The binder covered a hydrophobic pocket on a fungal peptidylprolyl isomerase, along with the loops around it. Aromatic side chains lined the pocket, and its rim offered exposed arginines and a proline-rich loop. Enzymes of this kind speed the cis-trans interconversion of peptide bonds that precede proline.

Target sequence: MVNLTIEYLRHGDGVFFPKPGDAVKIHYTGKLQSGLVFDSSVERNDAFIMIIGRGRAIRGWEEAILQISLGSKVLLTVPPELAYGSRGFPPHIPPNATLLFEVELLELNGLGYTDPISTVGNGSHA

Starting minibinder, 65 residues: SVLAQARDVIERVRQGEARRYPFPGRRALREFRRRRNLTPEERRELEELLAILEEVLEAAERANQ

Predicted structure:
């Protein structure tokens, strides 16, 4: 039986953690255990915003993202019970799939993180 | 079958059962569009289903705003 696991690739600030109802901005890349990427906001160059704790994501995300601080980058291993279950989501997510997600928490309640010293030259393009 | 999968995805989006994030409906739409080993009748039928899928995805995304 596989459990939800959170492995840190980079620790965040250790101070600001999402709470239910917060708006989170993230980048993610989702893979099957085979290595097949089935979705990535990074590939789209389109960071993703959602309200955490409202059931708008798979359960594994709802549980894990509340546990990481602003700026964290993590690898989530999500069992099918906390993802798409025995039905999967054809054609690309098979039944009973354990999913791997790289998730980076970029912003927490976008209005709460305004850096008055925004650097000019953060201009890499995707 | 690919047609049965497409119908299933449409129904799951309509019922709100598809998890929005990560958003597999849009990926599924793209994957269905790339399917190549179809008879002319299957291709026509799939195209009709994909038009419906796009509409229900748009509606679901709008409701999510």
């Amino acid at each position: 039986m596989v459990n939800l696991t959170i492995e840190y690739l980079r620790h965040g600030d250790g101070v600001f953690f999402p709470k239910p109802g917060d708006a989170v901005k993230i980048h993610y890349t989702g893979k099957l255990q085979s290595g097949l990427v089935f979705d990535s906001s990074v590939e789209r160059n389109d960071a993703f915003i959602m309200i955490i704790g409202r059931g708008r994501a798979i359960r594994g995300w709802e549980e894990a993202i509340l546990q990481i601080s602003l700026g964290s980058k993590v690898l989530l291993t999500v069992p099918p019970e906390l993802a798409y279950g025995s039905r999967g989501f054809p054609p690309h997510i098979p039944p009973n799939a354990t999913l791997l997600f790289e998730v980076e928490l970029l912003e927490l309640n976008g209005l709460g993180y305004t850096d008055p010293i925004s650097t000019v030259g953060n201009g890499s393009h995707a | 079958s690919v047609l049965a999968q497409a119908r299933d995805v449409i129904e799951r989006v309509r019922q709100g059962e598809a998890r929005r994030y990560p958003f597999p409906g849009r990926r599924a739409l793209r994957e269905f569009r790339r399917r190549r080993n179809l008879t002319p009748e299957e291709r026509r039928e799939l195209e009709e289903l994909l038009a419906i899928l796009e509409e229900v995805l748009e509606a679901a995304e709008r409701a999510n705003q």

Every structure here was modeled, and every binding outcome was a prediction drawn from those models, not a measurement.

At the start, a binder loop placed Pro22 in the pocket, flanked by Tyr21 and Pro24. The binder's first two helices met the target loop running from Arg87 to His92. At each step, a script applied changes to the current lead, meaning the best design so far.

## Step 1: Position 28

Changing Ala28 to Ile, in the binder's second helix, left predicted binding about the same. Alanine had only grazed the target's proline-rich loop, whereas the larger isoleucine rested against Phe89 and His92 there. Other contacts came and went, and losses such as binder Asp8's salt bridge to target Arg87 may have offset the added packing. The starting design remained the current lead.

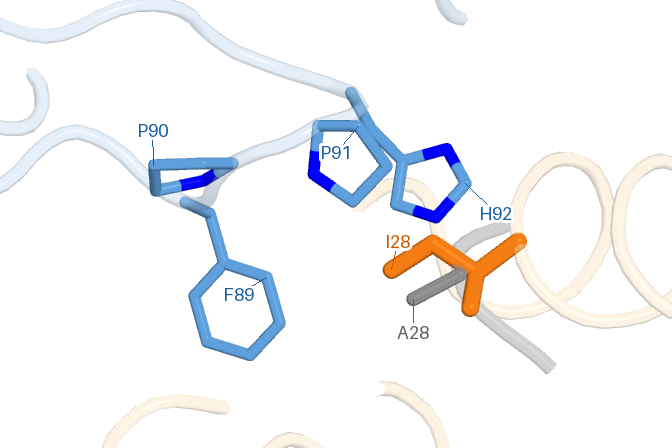
Ala28 to Ile, with the old side chain in gray, the new one in orange, and target Phe89, Pro90, Pro91 and His92 in blue. In every panel, a dashed line is a polar contact in that particular model; the discussion ignores those that don't recur across predictions.

## Step 2: Positions 12 and 28

Together, Arg12 to Glu and Ala28 to Pro were predicted to be harmful. From the first helix, Arg12 had lain against target Arg87 and Phe89 and hydrogen-bonded to the Gly88 backbone. The variant could not be placed reliably on the target. Glutamate cannot donate that hydrogen bond, and proline tends to break helices, so either change could have been responsible.

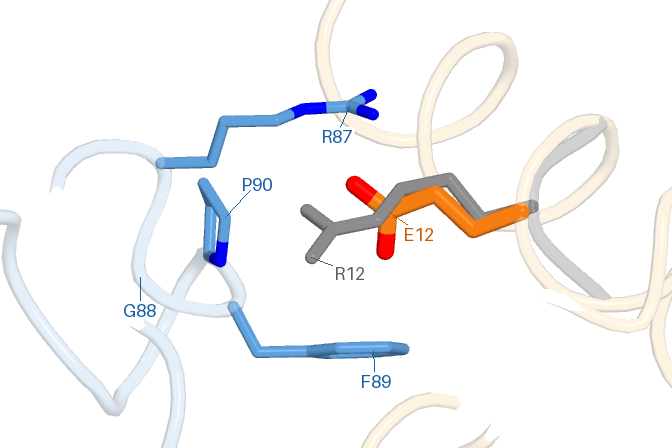
Arg12 to Glu, overlaid on the earlier pose beside target Arg87, Gly88, Phe89 and Pro90.

## Step 3: Position 32

Phe32 to Thr was expected to reduce affinity. The phenylalanine, on the second helix, had leaned on target Pro91, a favorable pairing of an aromatic face with a proline ring. The variant's binding geometry was uncertain, but a small, polar threonine probably could not cover the same patch.

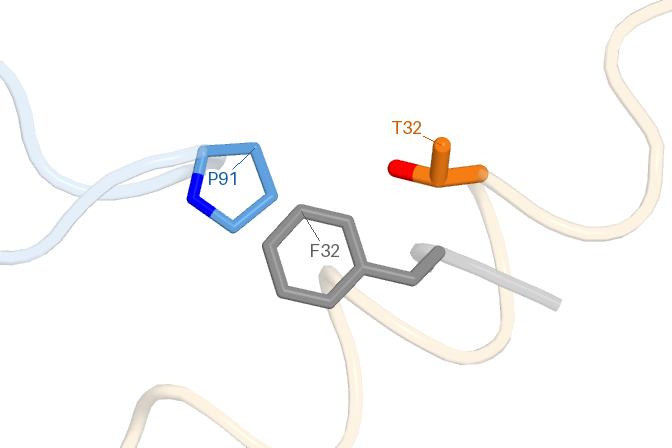
Phe32 to Thr near target Pro91, superimposed on the earlier pose.

## Step 4: Positions 22 and 32

Predicted binding was reduced by the pairing of Pro22 to Leu with Phe32 to Tyr. Pro22 had nestled among target Tyr28, Ile58, Trp61 and Phe101, its backbone hydrogen-bonded to Tyr84. Leucine removed the ring that constrained the binder loop, while tyrosine added a hydroxyl to the side chain that had met target Pro91. No dependable pose emerged, and the effects could not be separated.

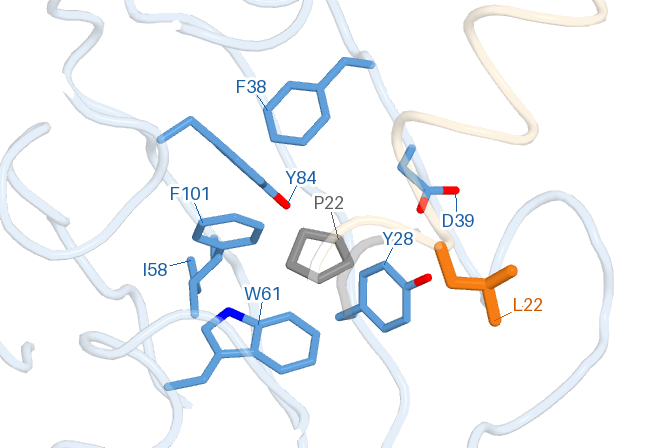
Pro22 to Leu, laid over the earlier pose among target residues including Tyr28, Ile58, Trp61 and Phe101.

## Step 5: Position 22

On its own, Pro22 to Tyr was predicted to be harmful. An aromatic pocket might seem to invite another aromatic ring, but this one probably suited proline's compact shape, as befits an enzyme that acts on proline. That remained an inference, since the model did not settle on a convincing complex.

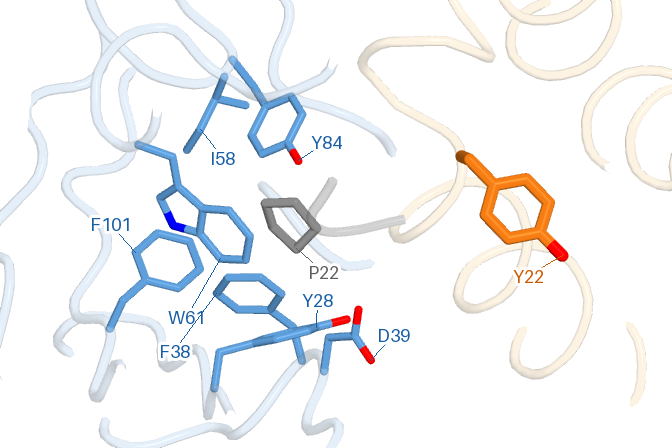
Pro22 to Tyr on the earlier pose, with target Tyr28, Trp61, Tyr84, Phe101 and their neighbors.

## Step 6: Positions 8 and 31

Asp8 to Glu, combined with Glu31 to Tyr, was expected to enhance affinity greatly. On the first helix, Asp8's salt bridge to target Arg87 gave way to packing between Glu8 and target Pro90. On the second, Glu31 had touched target Pro91, and Tyr31 covered His92 as well. Binder Val9 also reached target Pro90, and binder Arg27 hydrogen-bonded to the backbone of target Phe38.

Closer packing around the proline-rich loop was a plausible explanation, though this step could not divide the credit. Both changes were carried forward in the current lead.

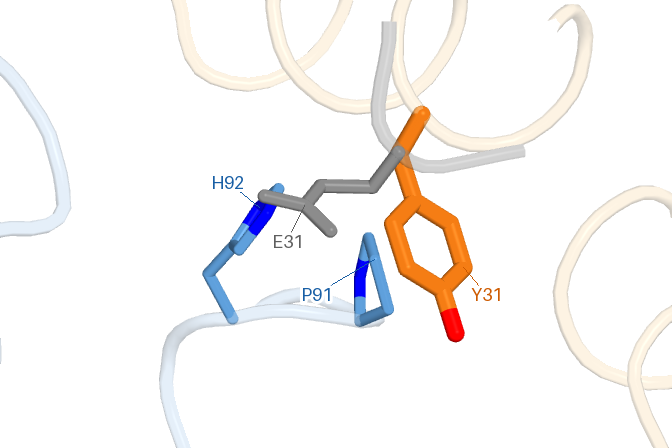
Glu31 to Tyr beside target Pro91 and His92.

## Step 7: Position 8

Reverting Glu8 to Asp reduced predicted binding. The salt bridge to target Arg87 returned, but the contact with Pro90 disappeared. Because binder Tyr31 stayed in place, the comparison showed that Glu8 contributed in its own right, perhaps because its extra methylene gave it the reach to lie against the proline. Glu8 was kept.

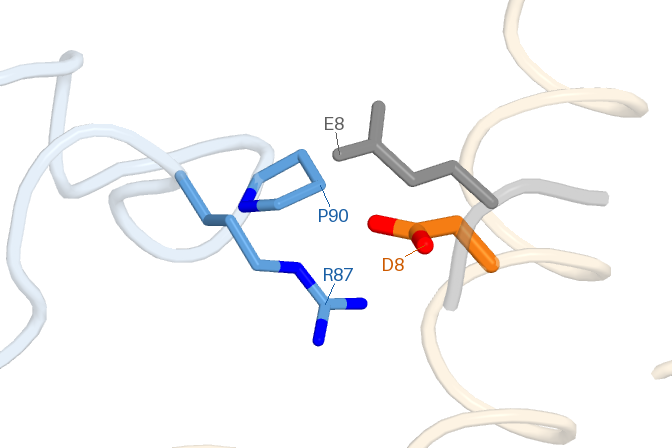
Glu8 to Asp, with target Arg87 and Pro90.

## Step 8: Position 18

In the binder loop, Ala18 to Pro was predicted to be harmful. Neither the current lead's alanine nor the proline made lasting contact with the target, so the contacts did not explain the result. Proline may have restricted the backbone on its approach to the pocket.

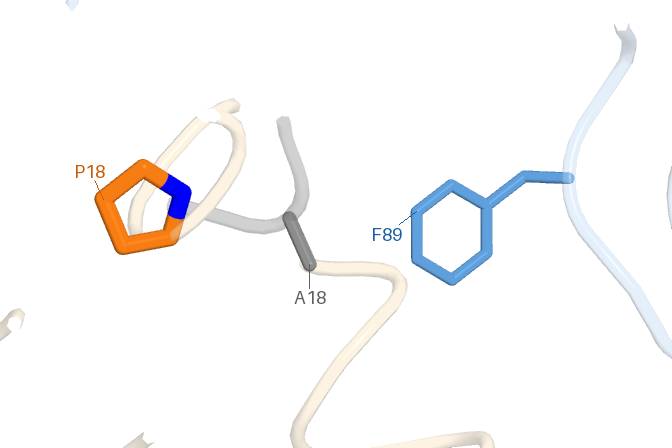
Ala18 to Pro, shown with target Phe89.

## Step 9: Positions 21 and 27

Tyr21 to Phe and Arg27 to Leu were jointly expected to reduce affinity. Phe21 preserved the tyrosine's packing against target Phe48 and Arg56 and its backbone hydrogen bonds to Arg56 and Ile58, and it added contact with Met50 and Ala57.

On the second helix, Leu27 still met target Phe38 and picked up Asp39, but gave up the hydrogen bond to the Phe38 backbone and the contact with His92. Binder Arg30 formed a salt bridge to target Asp39. Losing Arg27's reach and polar tip may have outweighed these additions, although the missing tyrosine hydroxyl could also have mattered.

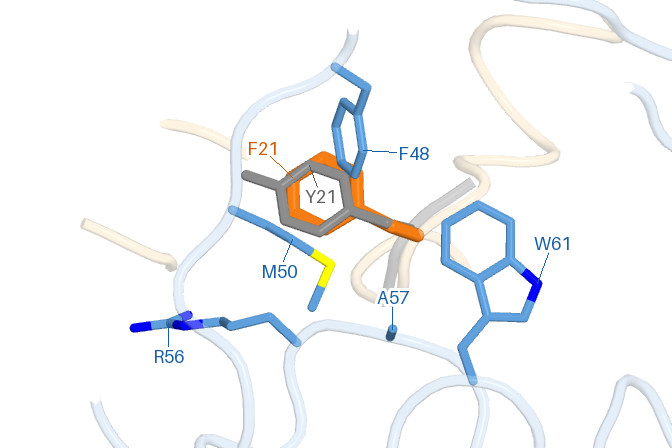
Tyr21 to Phe among target Phe48, Met50, Arg56, Ala57 and Trp61.

## Step 10: Positions 19 and 21

With Arg19 to Gly and Tyr21 to Glu, predicted binding was reduced. Arg19 had only brushed target Arg56, and glycine found no consistent partner. Glu21 still touched target Phe48 but lost the backbone hydrogen bonds to Arg56 and Ile58, while binder Pro22 lost contact with target Ile58. Glycine's flexibility, the new negative charge, or both may have unseated the loop.

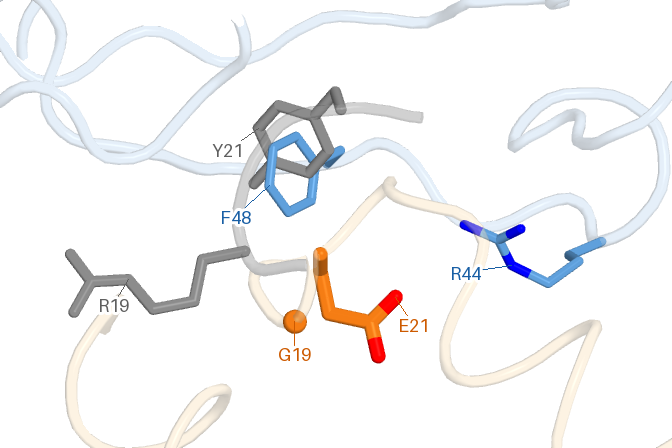
Tyr21 to Glu and Arg19 to Gly with target Arg44 and Phe48, the old binder overlaid on the new pose.

## Step 11: Position 22

Pro22 to His was predicted to be very harmful. It replaced the proline in the pocket with a larger, polar side chain, and the variant had no trustworthy placement. Like the tyrosine result, this suggested that the site favored a small, nonpolar ring tied into the backbone.

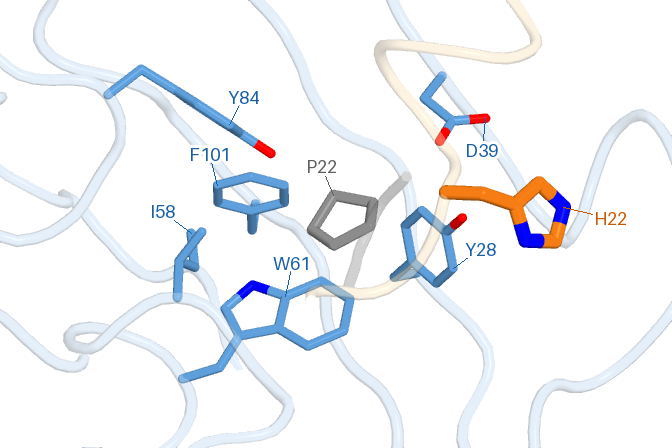
Pro22 to His, superimposed on the earlier pose with target Tyr28, Asp39, Ile58, Trp61, Tyr84 and Phe101.

## Step 12: Position 24

Farther along the loop, Pro24 to Ile was predicted to be harmless. Isoleucine retained proline's contacts with target Tyr84 and Phe89 and extended to Phe38 and Ile93. This hydrophobic patch seemed to accept either shape, but broader contact brought no clear advantage, and the current lead kept Pro24.

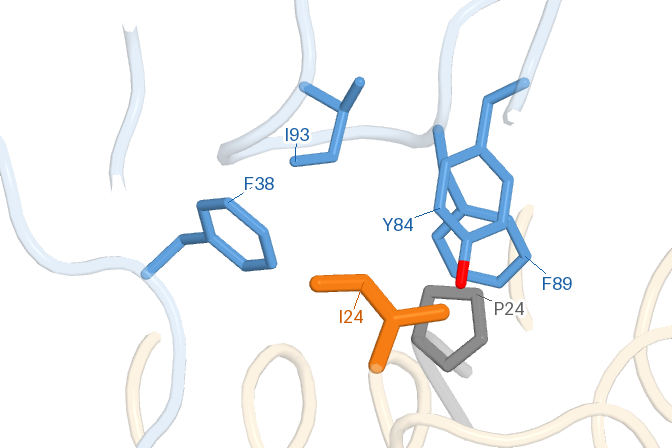
Pro24 to Ile amid target Phe38, Tyr84, Phe89 and Ile93.

## Step 13: Position 31

Tyr31 to Trp left predicted binding essentially unchanged. Both side chains lay against target Pro91 and His92. Tyrosine apparently already covered the available surface, leaving little for the larger indole to add, and it stayed in the current lead.

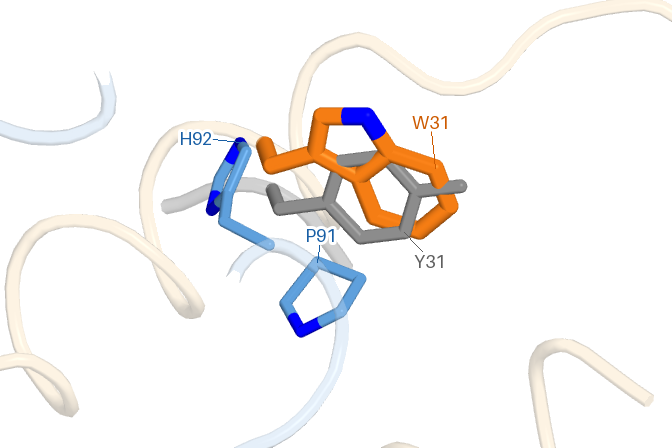
Tyr31 to Trp next to target Pro91 and His92.

## Step 14: Positions 18 and 20

The combination of Ala18 to Pro and Arg20 to Ala was expected to reduce affinity. This time Pro18 reached target Tyr84, and position 20 traded packing against target Ala57 for a backbone hydrogen bond with Arg56. Binder Tyr21 gained contact with target Trp61, but binder Pro22 parted from target Ile58. Since Pro18 had been unfavorable alone, the loss could not be pinned on removing Arg20.

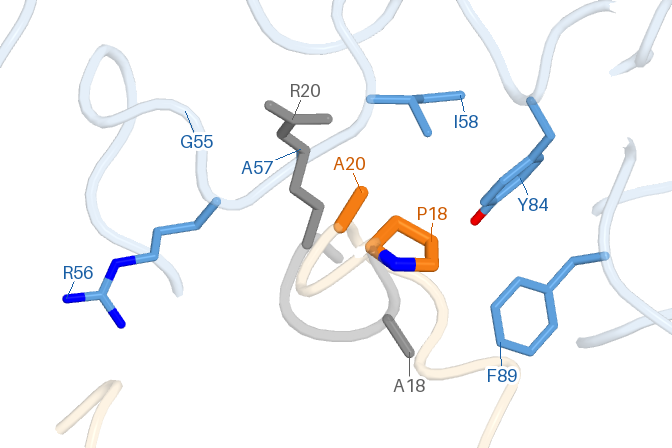
Arg20 to Ala and Ala18 to Pro, with target Gly55 through Ile58, Tyr84 and Phe89.

## Step 15: Position 21

After Tyr21 to Arg, predicted binding was greatly improved. Arginine maintained the packing against target Phe48 and the backbone hydrogen bonds to Arg56 and Ile58. However, it no longer packed against target Arg56, and it sat near the like-charged Arg44. Binder Pro24 gained contact with target Phe38, while binder Val9 left target Pro90 and binder Arg27 lost its hydrogen bond to target Phe38.

Arginine's long aliphatic stem may have stood in for the ring, but the contacts did not explain so large a gain. This variant became the current lead.

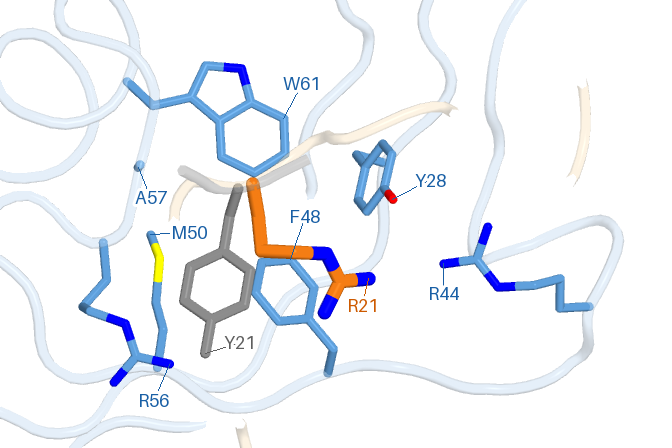
Tyr21 to Arg among target residues including Arg44, Phe48, Met50 and Arg56.

## Step 16: Positions 5 and 19

Gln5 to Asp together with Arg19 to Gly was expected to reduce affinity sharply. On the first helix, Gln5 had spanned target Pro90 and Pro91, whereas the shorter aspartate reached only Pro90. Arg19's backbone had hydrogen-bonded to target Arg56 despite their like charges, and glycine scarcely met that residue. Thinner packing and a looser loop were both plausible causes, but neither change was tried alone.

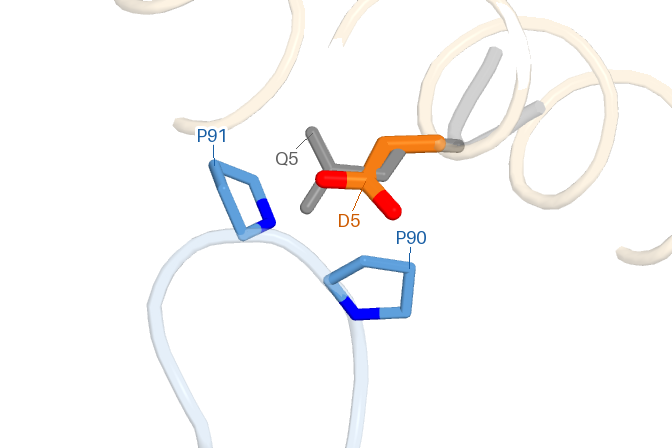
Gln5 to Asp beside target Pro90 and Pro91.

## What the predictions favored

The best design came from step 15. It carried Asp8 to Glu, Tyr21 to Arg and Glu31 to Tyr, and its predicted binding was greatly improved over the start, with a confidently modeled interface.

Final sequence: SVLAQAREVIERVRQGEARRRPFPGRRALRYFRRRRNLTPEERRELEELLAILEEVLEAAERANQ

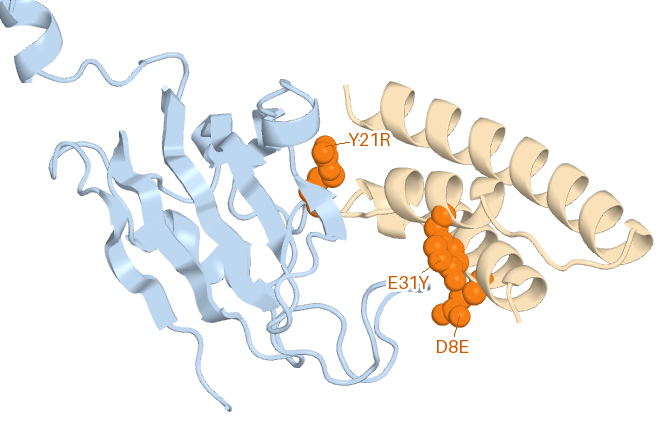
The final complex, with the target in pale blue, the binder in pale orange, and the changed side chains Glu8, Arg21 and Tyr31 as orange spheres.

The predictions favored a binder loop that seated Pro22 in the aromatic pocket, with the backbone of residue 21 hydrogen-bonded to target Arg56 and Ile58. Arginine was the best residue tried at 21, despite the positive charge nearby, and position 24 accepted either proline or isoleucine.

Around the target's proline-rich loop, they favored side chains with reach and packing surface: glutamate over aspartate at binder position 8, tyrosine or tryptophan at 31, and phenylalanine over threonine at 32. Binder Gln5, Arg12, Arg19 and Arg27 also served the final interface, though their individual importance was never isolated.

The changes to avoid, by these predictions, were bulkier replacements for Pro22, proline at 18, and shorter side chains at 8 or 32. Glycine at 19 and proline within the second helix also warranted caution, although the evidence against them came only from paired changes.